The target is a helix-turn-helix domain-containing protein from Sphingobium.

Target sequence: MASNYPNSPGAYPVDTSIAAADAVAPSVSYLQKLILAVLRSVGAYGATGDEIAERLGWERFRVRPRTSELRVLRKIVDSGARRKSQSGIASIVWVLAEHAPKGGDA

Starting binder sequence: SDEENEASLSPAERKLRMQHADLLDELIDFTARPGVTPEEARRKYEEVKRKGKEKRFSASQMRTLDNIFRQYEKRAAQ

Predicted structure:
Amino acid sequence: MASNYPNSPGAYPVDTSIAAADAVAPSVSYLQKLILAVLRSVGAYGATGDEIAERLGWERFRVRPRTSELRVLRKIVDSGARRKSQSGIASIVWVLAEHAPKGGDA
Amino acid sequence: SDEENEASLSPAERKLRMQHADLLDELIDFTARPGVTPEEARRKYEEVKRKGKEKRFSASQMRTLDNIFRQYEKRAAQ
């Protein structure tokens, strides 16, 4: 009896905040719009935070707060893919929500 | 932070940010299209930079435009 239930009861079905995010999202900040433009141009291939920073000419640390905000707003999602960044560490590949993997759709 | 201060921006500053986002999006979209030649991409970039100078984009806004075009050039040379 794994002491753990199979874990992760929060990873699935539907976060009740989805509707709230939609209700808030008619206007994104200027910096968020720039990230969305990059992600639109790369389509389903997506981009890591470092790739986003490189295309925008930003310092790397500037991207993460924006992608965190955009994920909460449900404008971008973790594609499930990983690519190595400049540091050599595998990083999340972000895509626009319209390119979300279909298998986990809620 | 800049995001939290966005609501306190003057109307002119908000308009300038919108214009920059639109021009950046236009440049990104244009240079990502298959079939665009380097000459066409350079012409679009020069057009966007000229508009940014007329509108008095900040140094940071202009750098973003420049970097987008440099990224295009790197890919076109490969």
């Amino acid at each position: 009896m794994a002491s753990n239930y199979p874990n992760s009861p929060g990873a699935y079905p539907v976060d009740t905040s989805i509707a709230a995010a939609d209700a808030v999202a008619p206007s994104v900040s200027y910096l968020q719009k720039l990230i969305l433009a990059v992600l639109r141009s790369v389509g389903a291939y997506g981009a890591t935070g470092d790739e986003i920073a490189e295309r925008l000419g930003w310092e790397r640390f500037r991207v993460r707060p924006r992608t965190s905000e955009l994920r909460v707003l449900r404008k971008i999602v973790d594609s499930g893919a990983r690519r190595k960044s400049q540091s050599g560490i595998a990083s999340i590949v972000w895509v626009l929500a319209e390119h979300a993997p279909k298998g986990g759709d809620a | 932070s800049d995001e939290e201060n966005e609501a306190s921006l003057s109307p002119a500053e908000r308009k300038l940010r919108m214009q920059h986002a639109d021009l950046l999006d236009e440049l990104i979209d244009f240079t990502a299209r298959p079939g665009v030649t380097p000459e066409e991409a350079r012409r679009k970039y020069e057009e966007v930079k000229r508009k940014g100078k007329e509108k008095r984009f900040s140094a940071s806004q202009m750098r973003t435009l420049d970097n987008i075009f440099r990224q295009y050039e790197k890919r076109a040379a490969q």

All structures and binding changes here come from computation on predicted interfaces, not from measurement.

## Candidate 1

Problem: Is predicted binding lower or higher with glutamate in place of the binder's Ala21 (helix 2), alanine in place of Gln61 and asparagine in place of Gln71 (both helix 4)?

Solution: Much lower, so the starting design remains the incumbent, the best so far. Ala21 grazes the target's Tyr30, Gln61 hydrogen-bonds to it, and Gln71 rests against target Arg55. The candidate has no reliable placement, and no single substitution can be blamed.

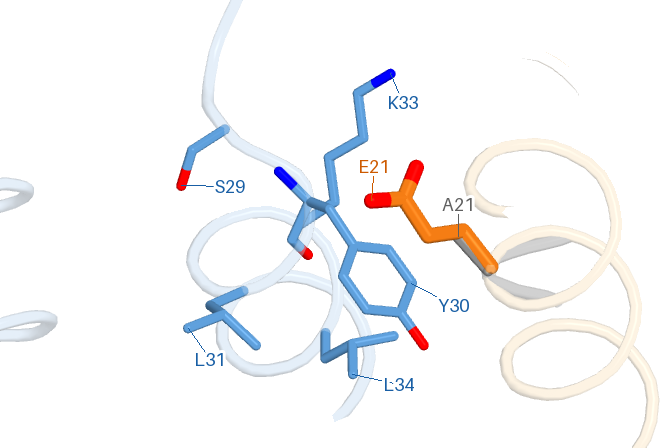
Glutamate in place of Ala21, overlaid on the earlier pose near Tyr30 and Lys33, with the old side chain gray, the new one orange and target residues blue. Only one of the repeated predictions is pictured each time, with dashes for its possible hydrogen bonds; only those that persist from model to model count as bonds in the text.

## Candidate 2

Problem: Would leucine in place of His20, on helix 2, be expected to bind more tightly or more loosely than the incumbent?

Solution: Far more loosely. His20 hydrogen-bonds to the target's Tyr30 and lies against Tyr30 and Leu34. Leucine's side chain cannot make that bond, which may be why no convincing complex emerges.

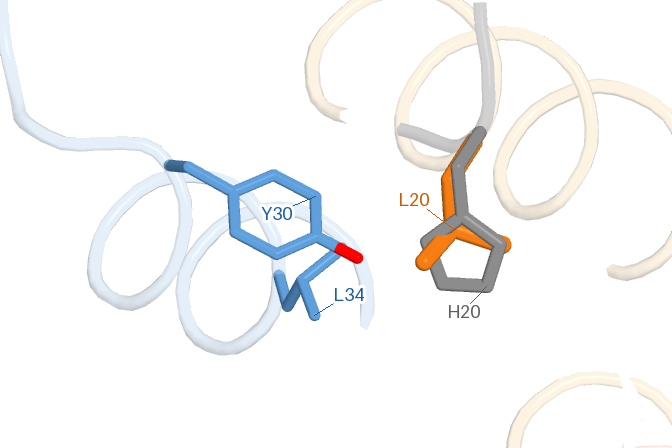
Leucine in place of His20, overlaid on the earlier pose with target Tyr30 and Leu34.

## Candidate 3

Problem: Should phenylalanine in place of Arg17, on helix 2, count as a predicted gain of binding?

Solution: No, it is a heavy loss. Arg17 lies against the target's Tyr30, while the candidate's position is uncertain. Arginine's long, positively charged side chain may suit that aromatic ring better than another ring does.

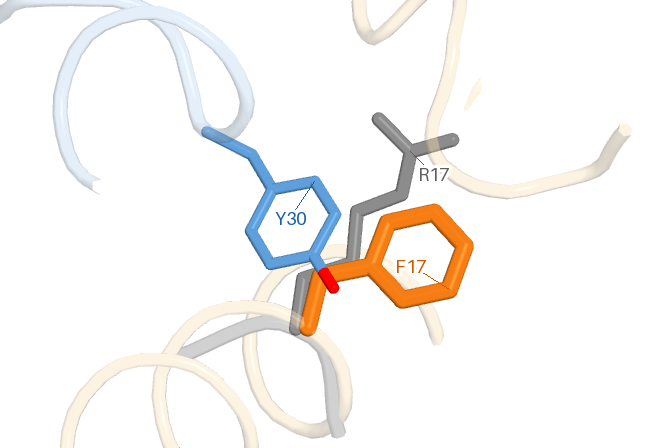
Phenylalanine in place of Arg17, overlaid on the earlier pose with target Tyr30.

## Candidate 4

Problem: Should aspartate in place of Glu3 (helix 1), together with tyrosine in place of Arg17, be avoided?

Solution: Yes, predicted binding drops sharply. Glu3 only brushes the target's Leu31, and Arg17 meets Tyr30. No dependable pose remains. The phenylalanine result casts suspicion on position 17, although this pair does not separate the effects.

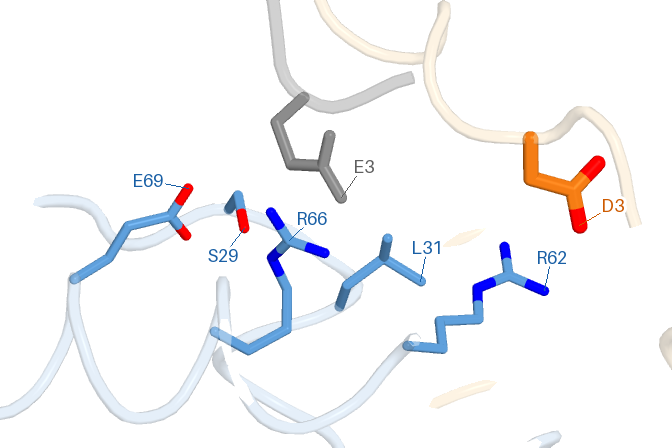
Aspartate in place of Glu3, overlaid on the earlier pose near target Leu31, Arg62 and Arg66.

## Candidate 5

Problem: How does phenylalanine in place of Arg75, on helix 4, look for predicted binding?

Solution: Very poor. Arg75 sits near the target's Arg55, so removing its charge might seem to relieve repulsion. Yet the candidate cannot be placed with confidence, and the starting contacts do not explain why.

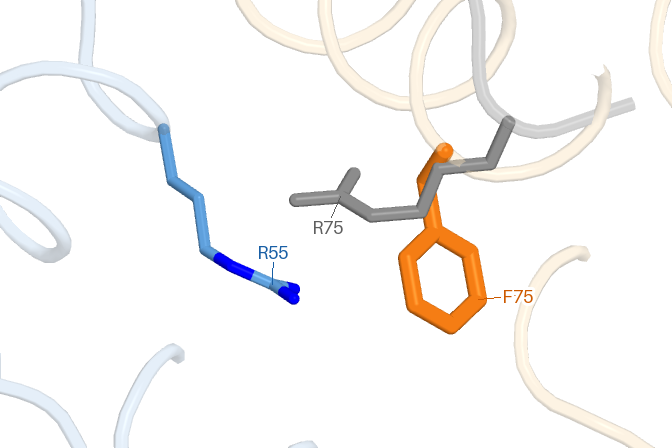
Phenylalanine in place of Arg75, overlaid on the earlier pose with target Arg55.

## Candidate 6

Problem: Is computed binding lower or higher with tyrosine in place of His20?

Solution: Much lower, with no trustworthy pose. Tyrosine offers both a ring and a hydrogen-bonding group, but its greater length probably prevents it from matching histidine's fit against the target's Tyr30 and Leu34.

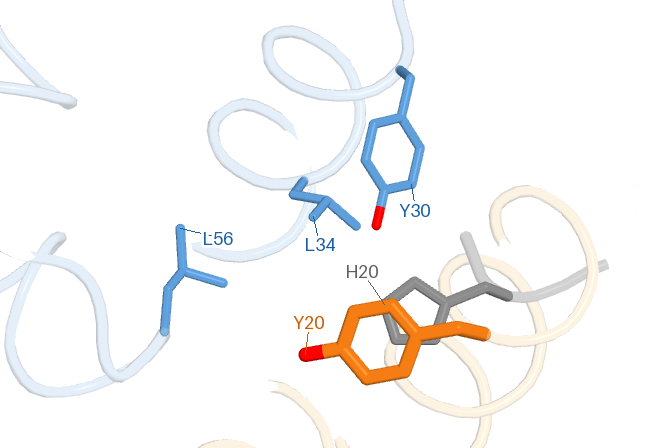
Tyrosine in place of His20, with target Tyr30, Leu34 and Leu56.

## Candidate 7

Problem: Does aspartate in place of Glu6, on helix 1, tighten or loosen modelled binding?

Solution: Neither; it does about as well, and the incumbent stays. Glu6 rests on the target's Ser29 and hydrogen-bonds to the backbone of Tyr30. The shorter aspartate merely skims Ser29, suggesting that those contacts are dispensable.

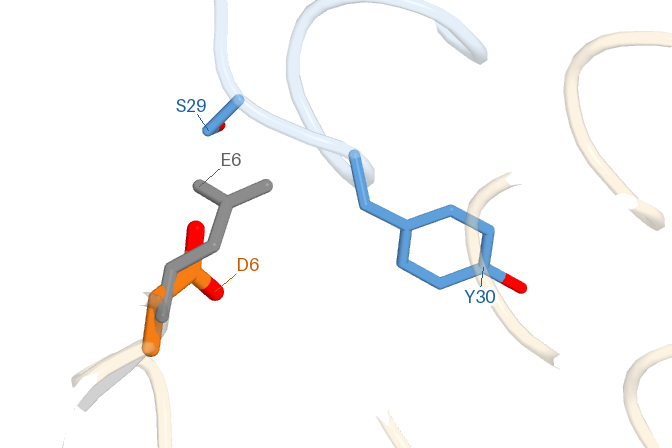
Aspartate in place of Glu6, with target Ser29 and Tyr30.

## Candidate 8

Problem: Is isoleucine in place of Glu3 a predicted gain-of-binding variant?

Solution: No, it is neutral and is not kept. Isoleucine settles against the target's Leu31 and Arg62, where glutamate only grazed Leu31. However, the binder's Gln61 loses its hydrogen bond to Tyr30, so the changes may cancel.

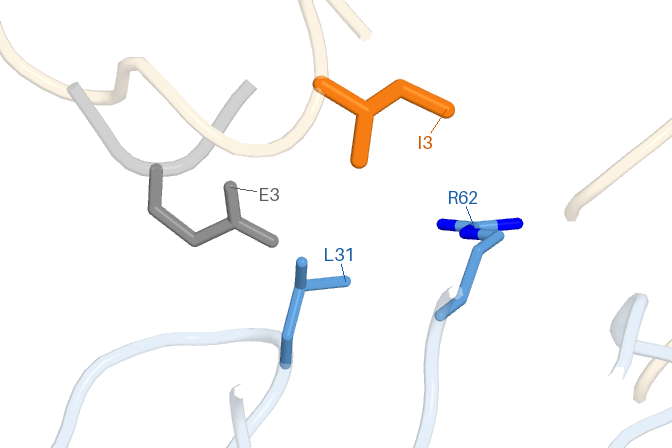
Isoleucine in place of Glu3, with target Leu31 and Arg62 and the old binder overlaid on the new pose.

## Candidate 9

Problem: Should isoleucine in place of Leu24, on helix 2, be avoided?

Solution: No, it boosts predicted binding and becomes the incumbent. Leucine hardly reaches the target's Leu34, whereas isoleucine packs against it. Branching nearer the backbone seems to suit this hydrophobic spot. Elsewhere, the binder's Arg75 gains packing against Arg55, and His20 loses its packing against Leu34.

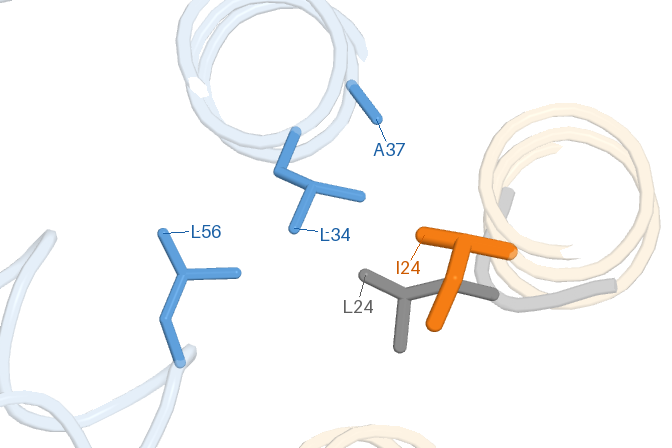
Isoleucine in place of Leu24, with target Leu34, Ala37 and Leu56.

## Candidate 10

Problem: What is the predicted outlook for lysine in place of Ile28, on helix 2?

Solution: Poor; binding deteriorates greatly and no clear pose is found. Ile28 nestles against Ala37, Val38 and Ser41 on a target helix. This largely nonpolar patch probably cannot accommodate a long, charged side chain.

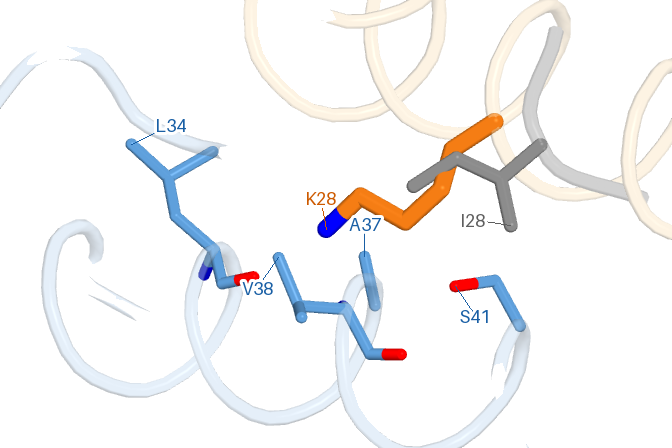
Lysine in place of Ile28, overlaid on the earlier pose with target Ala37, Val38 and Ser41.

## Candidate 11

Problem: Is predicted binding lower or higher with glutamine in place of Arg17, phenylalanine in place of Gln61 and isoleucine in place of Arg75?

Solution: Far lower. In the incumbent, Arg17 lies on the target's Tyr30, Gln61 just brushes it, and Arg75 leans on Arg55. The candidate has no credible placement. Losing either arginine could be responsible, but neither is isolated here.

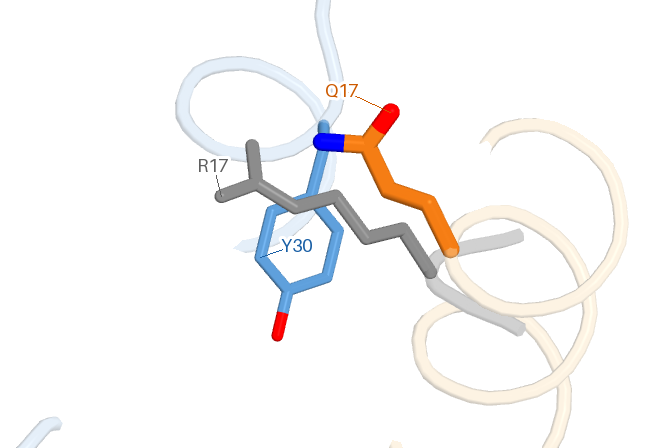
Glutamine in place of Arg17, overlaid on the earlier pose with target Tyr30.

## Candidate 12

Problem: With valine in place of Thr64 and aspartate in place of Gln71, both on helix 4, is the binder expected to hold more tightly or more loosely?

Solution: More tightly, and both substitutions enter the incumbent. Valine keeps threonine's packing against the target's Leu56 with a fully nonpolar side chain. Gln71 rested on Glu54 and Arg55; aspartate forms a salt bridge with Arg55 and lies against it, Ser41 and Val42. Both changes make chemical sense, but neither is tested alone.

The pose also shifts. Binder residues Ile28, Asn67 and Ile68 gain packing against Arg40, Arg55 and Ser41, respectively. Met18 and Ala21 lose theirs against Lys33, as does Ile24 against Leu34.

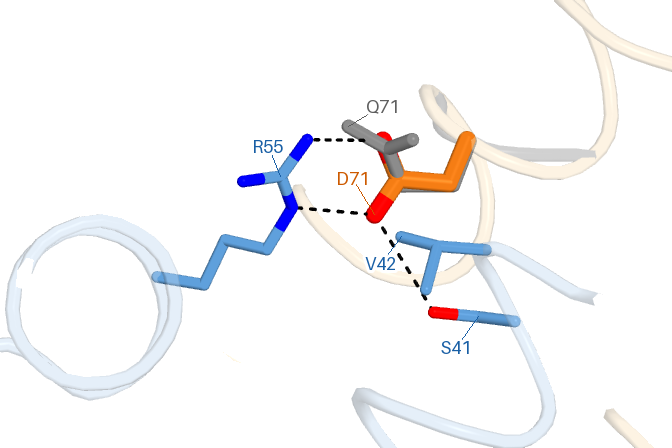
Aspartate in place of Gln71, with target Ser41, Val42 and Arg55 and the old binder overlaid on the new pose.

## Candidate 13

Problem: Should phenylalanine in place of His20 be considered a gain in computed binding?

Solution: No, it loses a great deal. The pose moves, and phenylalanine lies against the target's Tyr30 and Leu34 without histidine's hydrogen bond to Tyr30. Together with the leucine and tyrosine results, this suggests that the site needs both histidine's compact shape and its polarity.

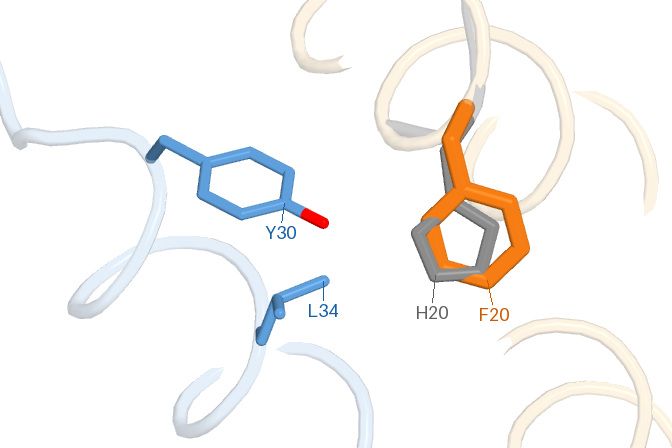
Phenylalanine in place of His20, with target Tyr30 and Leu34 and the old binder overlaid on the new pose.

## Candidate 14

Problem: Is glutamate in place of Asn5, on helix 1, a substitution to avoid?

Solution: No, predicted binding rises, giving a new incumbent. Asn5 has no consistent target contact, while glutamate just reaches the target's Arg62. The binder's Asp2 also gains packing against Leu31. Added negative charge near an arginine plausibly helps, although Glu5 forms no salt bridge.

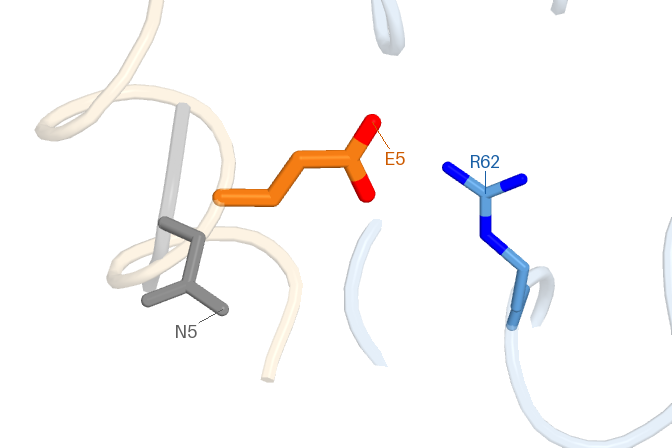
Glutamate in place of Asn5, with target Arg62.

## Candidate 15

Problem: How does glutamine in place of Asp25, on helix 2, look for modelled binding?

Solution: Unremarkable, with binding essentially unchanged, so the incumbent stands. Aspartate's salt bridge with the target's Arg40 gives way to a glancing contact. That particular charge pair apparently contributes little.

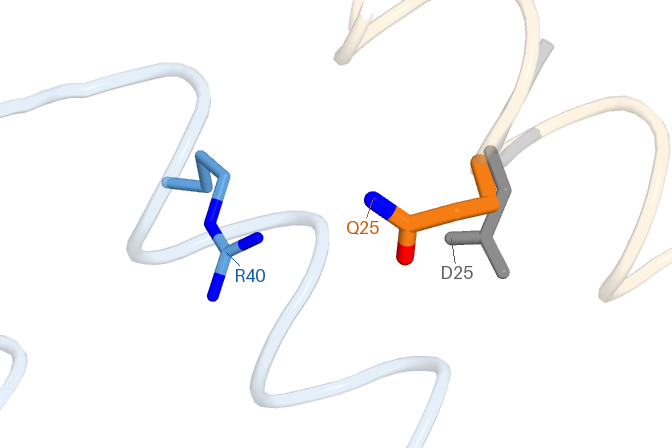
Glutamine in place of Asp25, with target Arg40.

## Candidate 16

Problem: Is predicted binding lower or higher with serine in place of Arg17?

Solution: Much lower. Serine still lies against the target's Tyr30, though the binder's Asp2 loses its packing against Leu31. These contacts hardly explain so large a drop. Every replacement tried at position 17 removes a positive charge, which may matter beside the tyrosine ring.

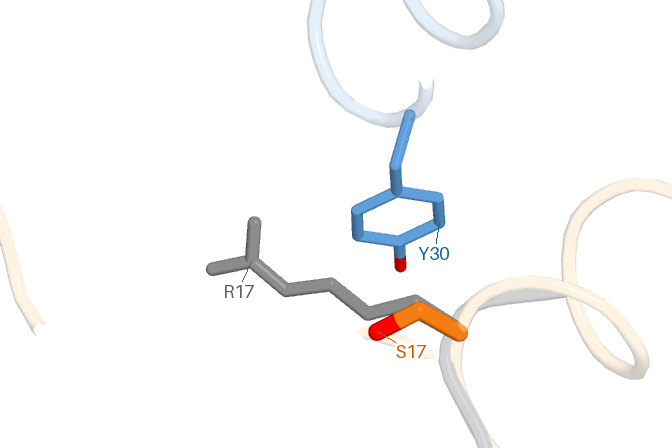
Serine in place of Arg17, with target Tyr30 and the old binder overlaid on the new pose.

## Candidate 17

Problem: Is binding predicted to be tighter or looser with glutamine in place of Asp25, valine in place of Ile28 and methionine in place of Thr31, all on helix 2?

Solution: Tighter, and all three are kept. Gln25 trades the salt bridge for light contact with the target's Ala37 and Arg40. Val28 retains isoleucine's packing against those residues and adds Ser41. Met31 grazes Ser41, whereas threonine had no lasting contact.

Elsewhere on the binder, Ala21 gains packing against Tyr30 and Lys33, and Arg75 against Val42. Lys74 no longer sits near the like-charged Arg55, but Gln61 loses a hydrogen bond to Tyr30 and Ile68 its packing against Ser41. Since Gln25 alone is neutral, the gain probably involves Val28, Met31 or the combination.

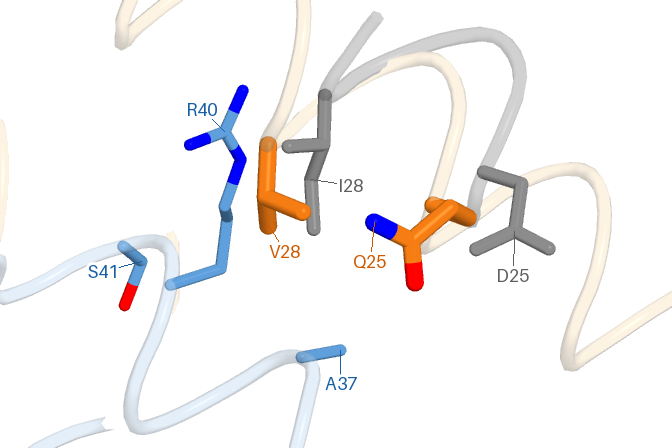
Valine in place of Ile28 and glutamine in place of Asp25, with target Ala37, Arg40 and Ser41.

## What the predictions favor

Candidate 17 is the best design overall, with a confidently modelled interface and far better predicted binding than the start. It carries Glu5, Ile24, Gln25, Val28, Met31, Val64 and Asp71.

Final binder sequence: SDEEEEASLSPAERKLRMQHADLIQELVDFMARPGVTPEEARRKYEEVKRKGKEKRFSASQMRVLDNIFRDYEKRAAQ

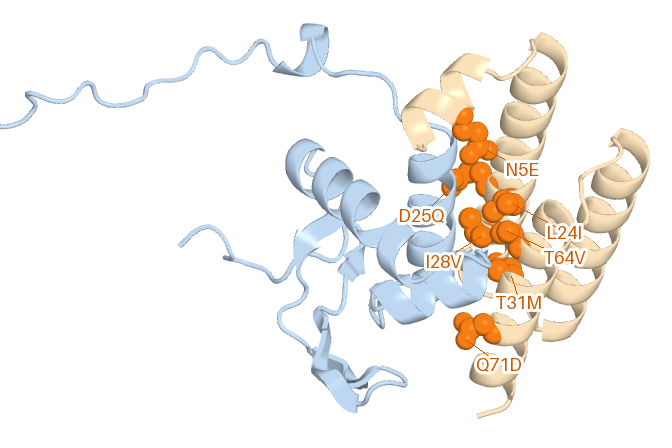
The whole final complex, with the target pale blue, the binder pale orange and side chains that differ from the start as orange spheres.

At the target's Tyr30, the predictions favor arginine at binder position 17 and a hydrogen-bonding histidine at 20, with Ala21 packed alongside. They also favor branched, nonpolar side chains in the core of the interface: Val28 against Ala37, Arg40 and Ser41, Val64 against Leu56, and Ile68 against Val38. Isoleucine is preferred to leucine at 24, although its packing against Leu34 is lost when the pose shifts.

Acidic binder residues suit the target's arginines. In the final model, Asp2 pairs with Arg62 and Arg66, Glu3 with Arg66, Asp29 with Arg40, and Asp71 with Arg55, while Glu5 earns its place without such a pairing. Polar side chains also hold the target's backbone: Asn67 hydrogen-bonds to it at Glu54 and Arg55, and Arg75 at Ser41.

Positions 3, 6 and 25 tolerate the single substitutions tried. The predictions argue against replacing Arg17 or His20, putting lysine at 28, or exchanging Arg75 for a hydrophobic residue merely because a like charge sits nearby.